A glutamate on a helix of cyclic pyranopterin monophosphate synthase, from Parvibaculum lavamentivorans, marked the site where a 125-residue nanobody was modelled. All structures and binding effects here were model predictions, and experiments might show otherwise.

Target sequence: MAAKKLTHLDEKGAARMVDVSSKPVTSRSATAKGRVTMQPATLKLIAEDGLKKGNALEVARLAGIMAAKRTADLIPLCHPLAITKVEVDLKMDKKAGTVEVEATVKVAGQTGVEMEALTAVSVTCLTLYDMAKAVDRGMTIGDIRLTRKTGGKSGDYKAK

Starting nanobody: EVQLVESGGGLVQPGGSLRLSCAASGFDFKYSAMSWVRQAPGKGLEWIGRIIYDGDAKYNPSLKSLVTISRDNSKNTLYLQMNSLRAEDTATYYCAKKGSYYSYSSSEIESLKYWGQGTTVTVSS

Co-folded model of the target and the binder:
């Protein structure tokens, strides 16, 4: 019996992409969340579309969608996937001083889309920062995490 | 609710000056980008300019020498100063503001969601 191997290493210990050619094509989804924390005045400028660079929410949403589709370009061992849906939602939380970001990615494919969802959230947050940094360099990006996954052999996952 | 009310229109002689006002309520005016648009009789909408929270203004290049946009955040009021007025400046003048969401590719006018009723300026001898 051959010993089990680490999935991202060949027999010589070098990094490799996992071969998924024997896996079934199934419906798969992943949801990730993150946030950008900012001063109250910065949040008001975003809410009233007052920033010089334009609409931070719309530009950030589009950037996240584009980034999900380019995840294999950014994350070295991820497979290119024919993503069927990307949704990015941004909600302002005036009490917490945050913009809450959620991304859901769907594919019919042989591997999951967890990294695509995480990448979408990450780039959305980076784009929010870039749009507002002239007025608030102290913004923080945080709490980027997978919150839900469905489909595939390993089953579903839902964070608390 | 967002309300925008223009005033200060009227009859003015060529070469004259006029200041239009826009009283704003129902939103955080001091943080909002605000715009002026005009429509000459029988013509389409013409974007004049916009001003952001710190007073930085951007203008339609063809009108830049004729107009100055300003704001008084303590009075929630947007202003349009017009000088050296010509007959071709006869129009209805609107203040407007963008909504929170719009297409990134929208023109300056297409992005405007909330509009005042307008005030009419007539430049005539």
């Amino acid at each position: 019996m051959a010993a089990k191997k680490l999935t991202h290493l060949d027999e010589k210990g070098a990094a490799r992409m996992v071969d998924v050619s024997s896996k079934p094509v199934t419906s798969r989804s992943a949801t990730a969340k993150g946030r950008v924390t900012m001063q109250p005045a910065t949040l008001k400028l975003i809410a009233e579309d007052g920033l010089k660079k334009g609409n931070a929410l719309e530009v950030a949403r589009l950037a996240g969608i584009m980034a999900a589709k380019r995840t294999a370009d950014l994350i070295p061992l991820c497979h290119p996937l024919a993503i069927t849906k990307v949704e990015v939602d941004l909600k302002m939380d005036k009490k917490a001083g945050t913009v809450e970001v959620e991304a859901t990615v769907k594919v019919a494919g042989q591997t999951g889309v967890e990294m695509e969802a995480l990448t979408a959230v990450s780039v959305t947050c980076l784009t929010l920062y870039d749009m507002a940094k002239a007025v608030d360099r102290g913004m923080t990006i945080g709490d980027i995490r997978l919150t839900r996954k469905t489909g595939g052999k390993s089953g579903d996952y839902k964070a608390k | 609710e967002v309300q925008l009310v223009e005033s200060g229109g009227g009859l003015v002689q060529p070469g004259g000056s006029l200041r239009l006002s826009c009283a704003a309520s129902g939103f955080d005016f001091k943080y909002s980008a605000m715009s002026w648009v005009r429509q000459a009789p029988g013509k389409g909408l013409e974007w004049i300019g916009r001003i952001i929270y710190d007073g930085d203004a951007k203008y339609n290049p063809s009108l830049k020498s004729l107009v100055t946009i300003s704001r008084d955040n303590s009075k929630n009021t947007l202003y349009l100063q017009m000088n050296s007025l010509r007959a071709e400046d006869t129009a209805t003048y609107y203040c407007a503001k963008k909504g929170s969401y719009y297409s990134y590719s929208s023109s300056e006018i297409e992005s405007l969601k909330y509009w005042g009723q307008g005030t009419t300026v007539t430049v005539s001898s």

Numbering ran sequentially along each chain, not by an antibody scheme. The glutamate, target E48, lay against binder D28 and Y31 and formed a salt bridge with binder K97. Each mutant was made from the best binder so far, the template, and compared with it.

The first mutant combined Y to R at position 31, I to V at 52 and G to Y at 99. Y31 had rested on target A41, K44, L45 and E48, I52 on target K52, and G99 had grazed target D49 and N55. This variant lost predicted affinity. It could not be placed reliably, and no single edit could be blamed.

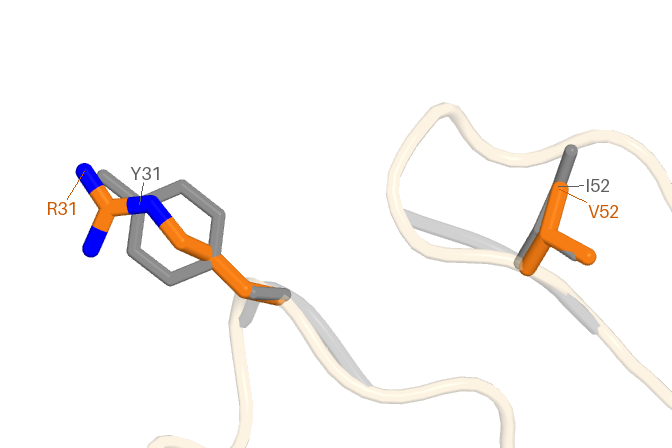
Y to R at 31 and I to V at 52, with the old binder overlaid on the new pose, old side chains gray and new ones orange; target residues, blue in close-ups, are too distant to appear. In every panel, a dashed line is a polar contact in that particular model; a bond that most other predictions lack is treated as absent in the text.

Next came D to K at position 28, D to W at 56 and Y to M at 104. The old residues had met target E48, target K52, and target V59 and L62, respectively. Computed affinity seemed lower than the template's. No dependable pose emerged, though removing the D56 salt bridge may have contributed.

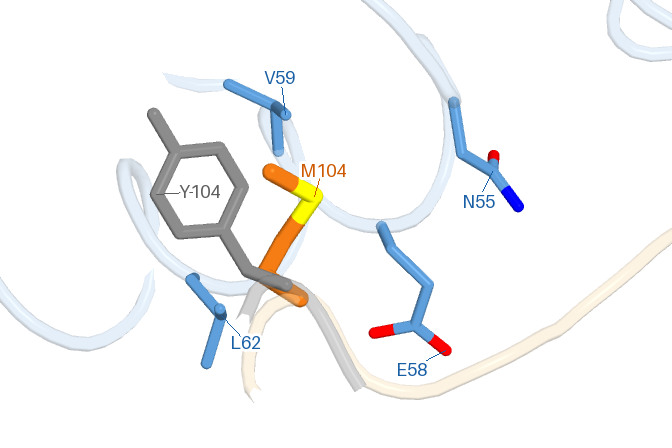
Y to M at 104, with target N55, E58, V59 and L62.

A to S at position 33, Y to F at 53 and Y to F at 101 were evaluated together. A33 had skimmed target E48 to G50, Y53 had covered target L45 and V135, and Y101 had touched target L57 and hydrogen-bonded to the target L90 backbone. This binder was predicted to bind more weakly. Its placement was uncertain, leaving the role of the lost tyrosine hydroxyls unresolved.

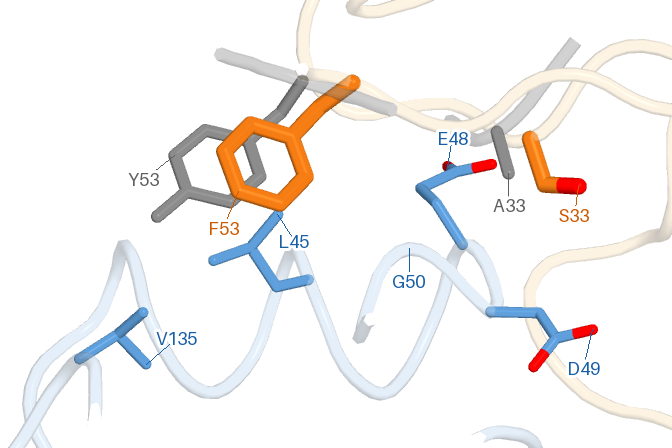
Y to F at 53 and A to S at 33, with target L45, E48, D49, G50 and V135.

Y to N at position 104 removed the ring lying on target V59 and L62. With this edit, the binder was expected to track the template closely, and it was not kept. N104 made a backbone hydrogen bond with target E58, and contacts shifted elsewhere, so gains may have balanced losses.

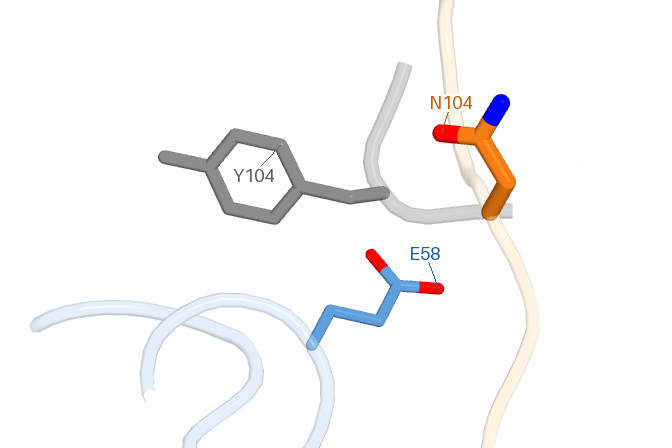
Y to N at 104 beside target E58, with the old binder overlaid on the new pose.

Another mutant joined Y to P at position 101, Y to K at 102 and E to R at 108. Y101 had engaged target L57 and L90, Y102 target D49 and N55, and E108 nothing steadily. The variant gained predicted affinity and became the template. P101 settled on target A47, K102 and R108 found no steady partner, and binder K98 gained a salt bridge with target D49. A reshaped, more positive CDR3 loop may have suited the nearby acidic residues, but the edits could not be credited separately.

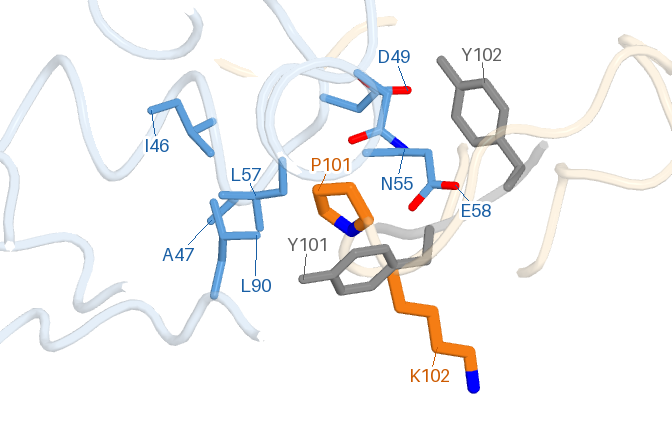
Y to P at 101 and Y to K at 102, with target A47, D49, N55, L57 and L90.

Y to D at position 31, I to Q at 52 and Y to K at 104 followed. Y31 had lain along the target's E48 helix, I52 on target G50 and K52, and Y104 now on target E58. Modelled affinity appeared far lower. No pose was convincing, perhaps because polar groups had replaced side chains suited to packing.

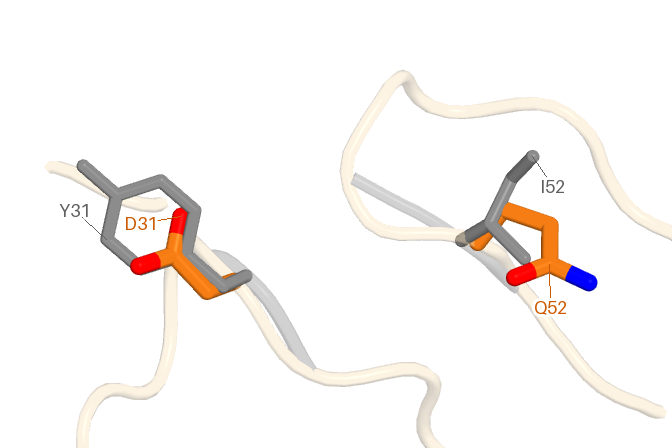
Y to D at 31 and I to Q at 52, with the old binder overlaid on the new pose and no target residue in range.

S to G at position 111 was evaluated at a residue without steady target contact. This binder was predicted to bind about as strongly as the template, which was retained. The glycine also lacked a partner, consistent with a peripheral position.

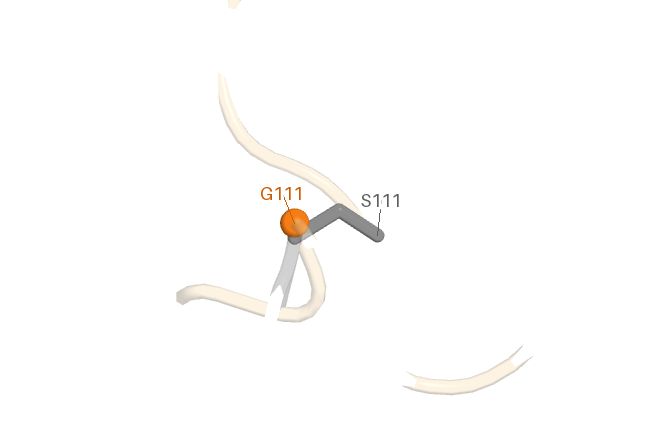
S to G at 111, with no target residue in range.

S to D at position 103 altered a residue that brushed target N55 and E58. With this edit, the binder was expected to outbind the template, and replaced it. D103 itself only grazed target N55, but binder K102 gained a salt bridge with target D89 and a hydrogen bond to the target L90 backbone. Binder P101 added a backbone hydrogen bond to target N55. The aspartate probably acted indirectly, by positioning its neighbours.

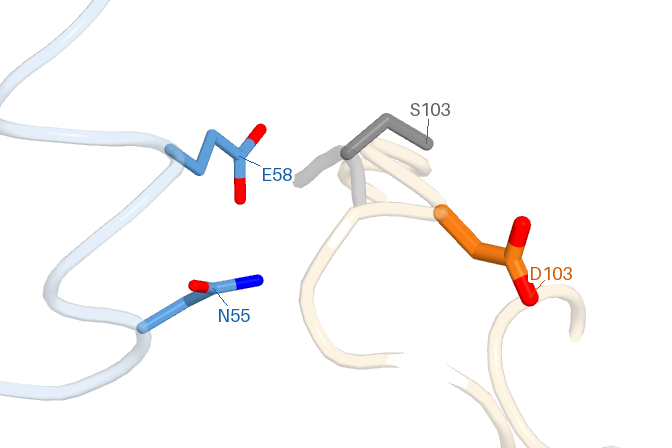
S to D at 103, with target N55 and E58.

K to R at position 98 exchanged the salt-bridge partner of target D49. The variant lost computed affinity. R98 kept that bridge, but binder S32 and A33 lost contacts with target E48, and binder K102 its bridge to target D89. The bulkier guanidinium group may have disturbed the surrounding fit.

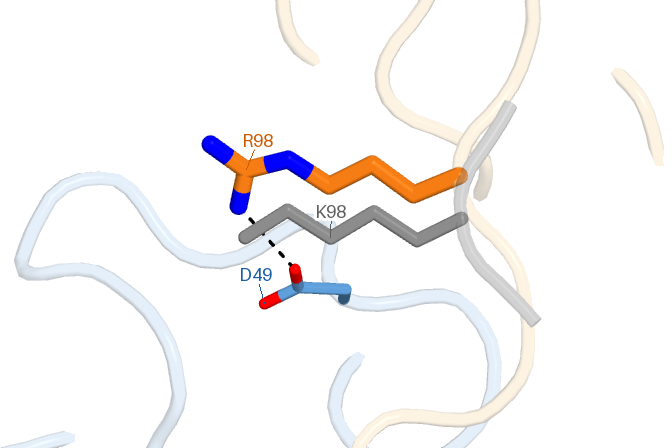
K to R at 98, with target D49.

The next mutant carried Y to F at position 53, P to F at 101 and R to Y at 108. Y53 had covered target L45 and V135, P101 had met target A47, N55 and L57, and R108 had no steady partner. Predicted affinity seemed much lower. Without a reliable pose, contacts offered no explanation.

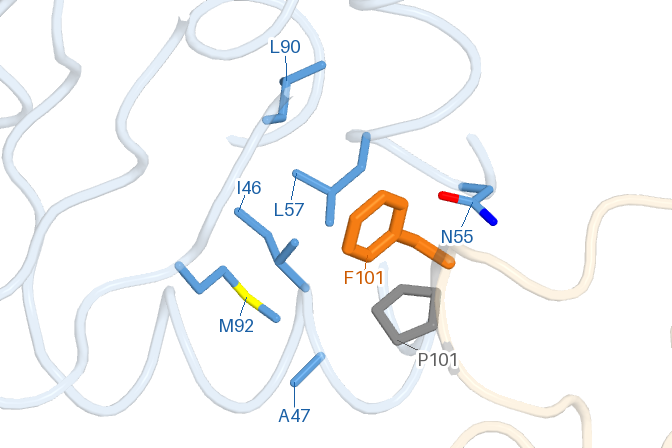
P to F at 101, with target I46, A47, N55, L57, L90 and M92.

S to Y at position 32, K to H at 97 and K to L at 98 were evaluated next. S32 had touched target E48, while the lysines had paired with target E48 and D49. This binder was modelled as binding far more weakly. It had no well-defined placement, plausibly because both positive charges were lost, although bulk at 32 might have sufficed.

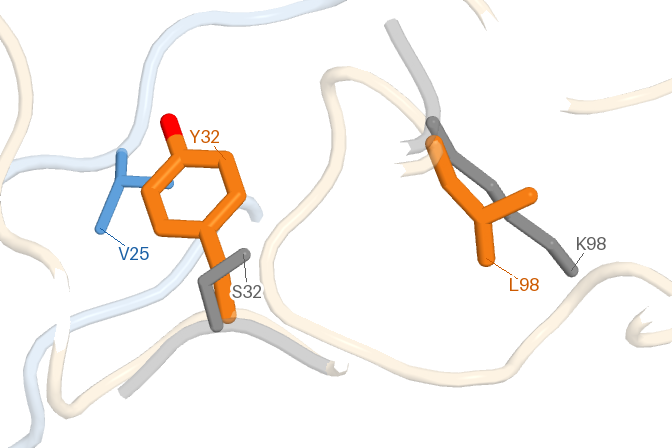
S to Y at 32 and K to L at 98, with target V25 and the old binder overlaid on the new pose.

P to F at position 101 was then made alone, removing the proline beside target A47, N55 and L57. With it, the binder was expected to underperform the template by a wide margin. F101 lay on target L57, E58 and R61, while binder K102 lost its bonds to target D89 and L90. Proline's compact, constrained ring had probably held the loop where that lysine could reach them.

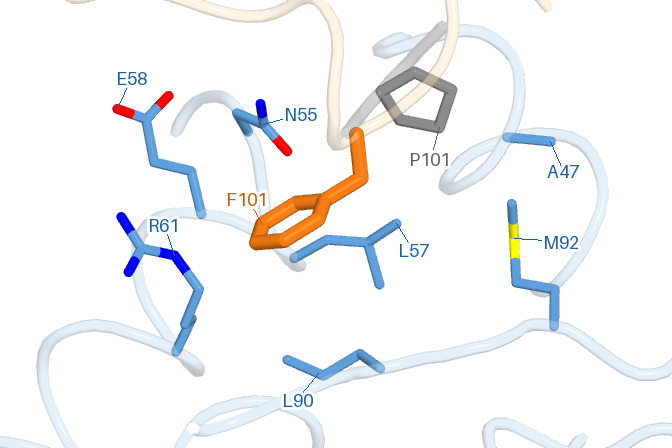
P to F at 101, with target A47, N55, L57, E58 and R61.

S to N at position 32 enlarged a side chain resting against target E48. The variant lost a great deal of predicted affinity. No trustworthy pose remained. Together with the earlier tyrosine, this suggested little spare room there.

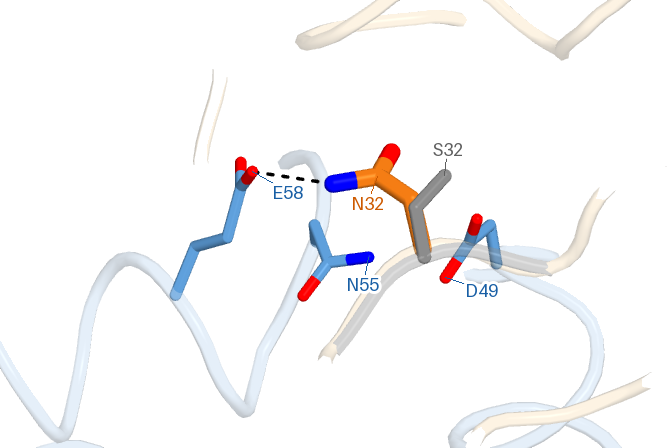
S to N at 32, with target D49, N55 and E58 and the old binder overlaid on the new pose.

S to N at position 107 changed a residue with no lasting target contact. Computed affinity appeared lower. N107 made none either, yet binder A33 lost its backbone hydrogen bond with target E48, and binder Y53 parted from target V135. How the effect travelled was unclear.

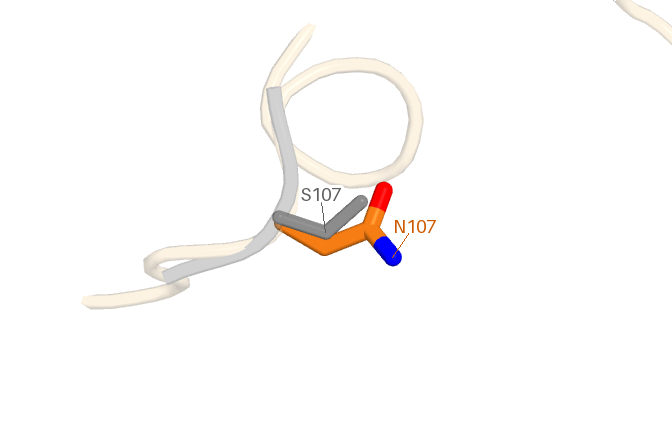
S to N at 107, with no target residue in range.

E to R at position 110 was evaluated at another residue without a steady partner. This binder was predicted to bind more strongly and became the template. Contacts were unchanged and did not explain the gain, although longer-range attraction to the site's acidic residues was possible.

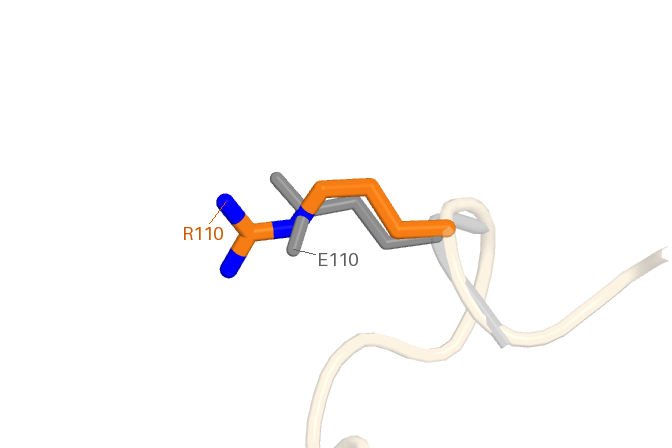
E to R at 110, with no target residue in range.

D to E at position 56 lengthened a side chain that just reached target K52. With this edit, the binder was expected to stay level with the template, and it was not adopted. E56 formed a salt bridge with that lysine, perhaps offset by loss of the backbone bond between binder A33 and target E48.

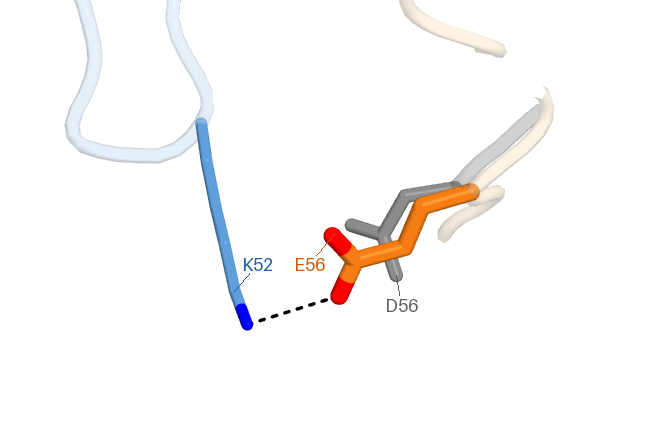
D to E at 56, with target K52.

Y to G at position 104 removed a ring that by now lay across target L57, E58 and R61. The variant's predicted affinity fell sharply. G104 held no steady contact, and binder A33 and I52 lost contacts with target E48 and G50, respectively. Since asparagine had been tolerated earlier, either the ring mattered more in the remodelled loop or glycine may have made that loop too flexible.

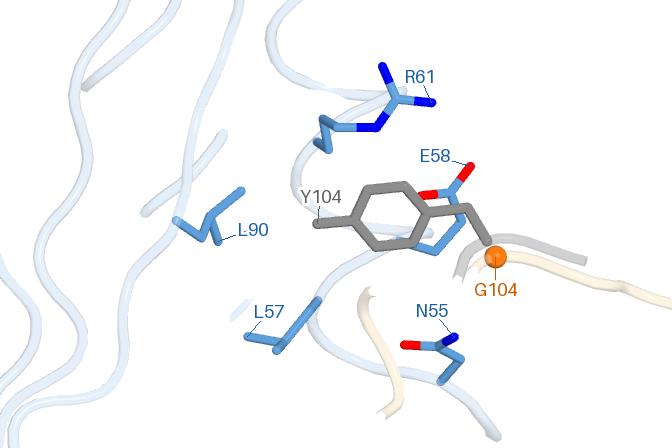
Y to G at 104, with target N55, L57, E58, R61 and L90.

The best design overall carried Y to P at position 101, Y to K at 102, S to D at 103, and E to R at both 108 and 110. It was predicted to bind far better than the starting nanobody, with moderate confidence in its interface.

Final sequence: EVQLVESGGGLVQPGGSLRLSCAASGFDFKYSAMSWVRQAPGKGLEWIGRIIYDGDAKYNPSLKSLVTISRDNSKNTLYLQMNSLRAEDTATYYCAKKGSPKDYSSSRIRSLKYWGQGTTVTVSS

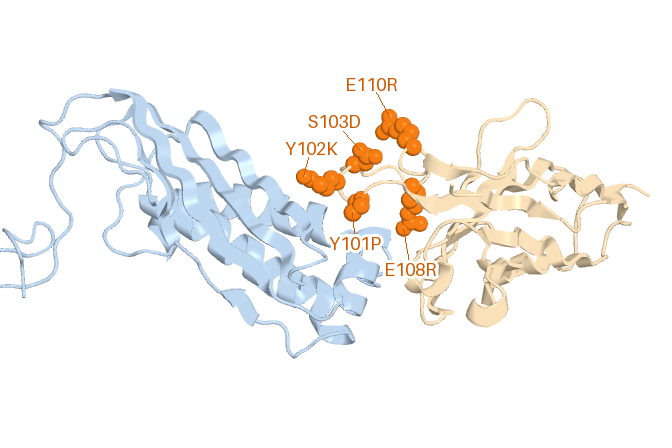
The final complex, with the target pale blue, the binder pale orange and side chains differing from the start as orange spheres.

Overall, the predictions favored a binder that met target E48 and D49 with lysines at 97 and 98, kept a small serine at 32, and bonded its A33 backbone to that of target E48. Around these, binder Y31 and Y53 supplied aromatic surfaces near target L45, and binder I52 an aliphatic one against target G50 and K52. In CDR3 they favored proline at 101, a lysine at 102 reaching target D89, a supporting aspartate at 103, and tyrosine at 104 across target L57, E58 and R61. Arginine at 110 helped without steady contact, whereas arginine at 108 was never tested alone. They disfavored larger residues at 32, arginine at 98, phenylalanine at 101, glycine at 104 and asparagine at 107, and gave no reward for an added salt bridge at 56.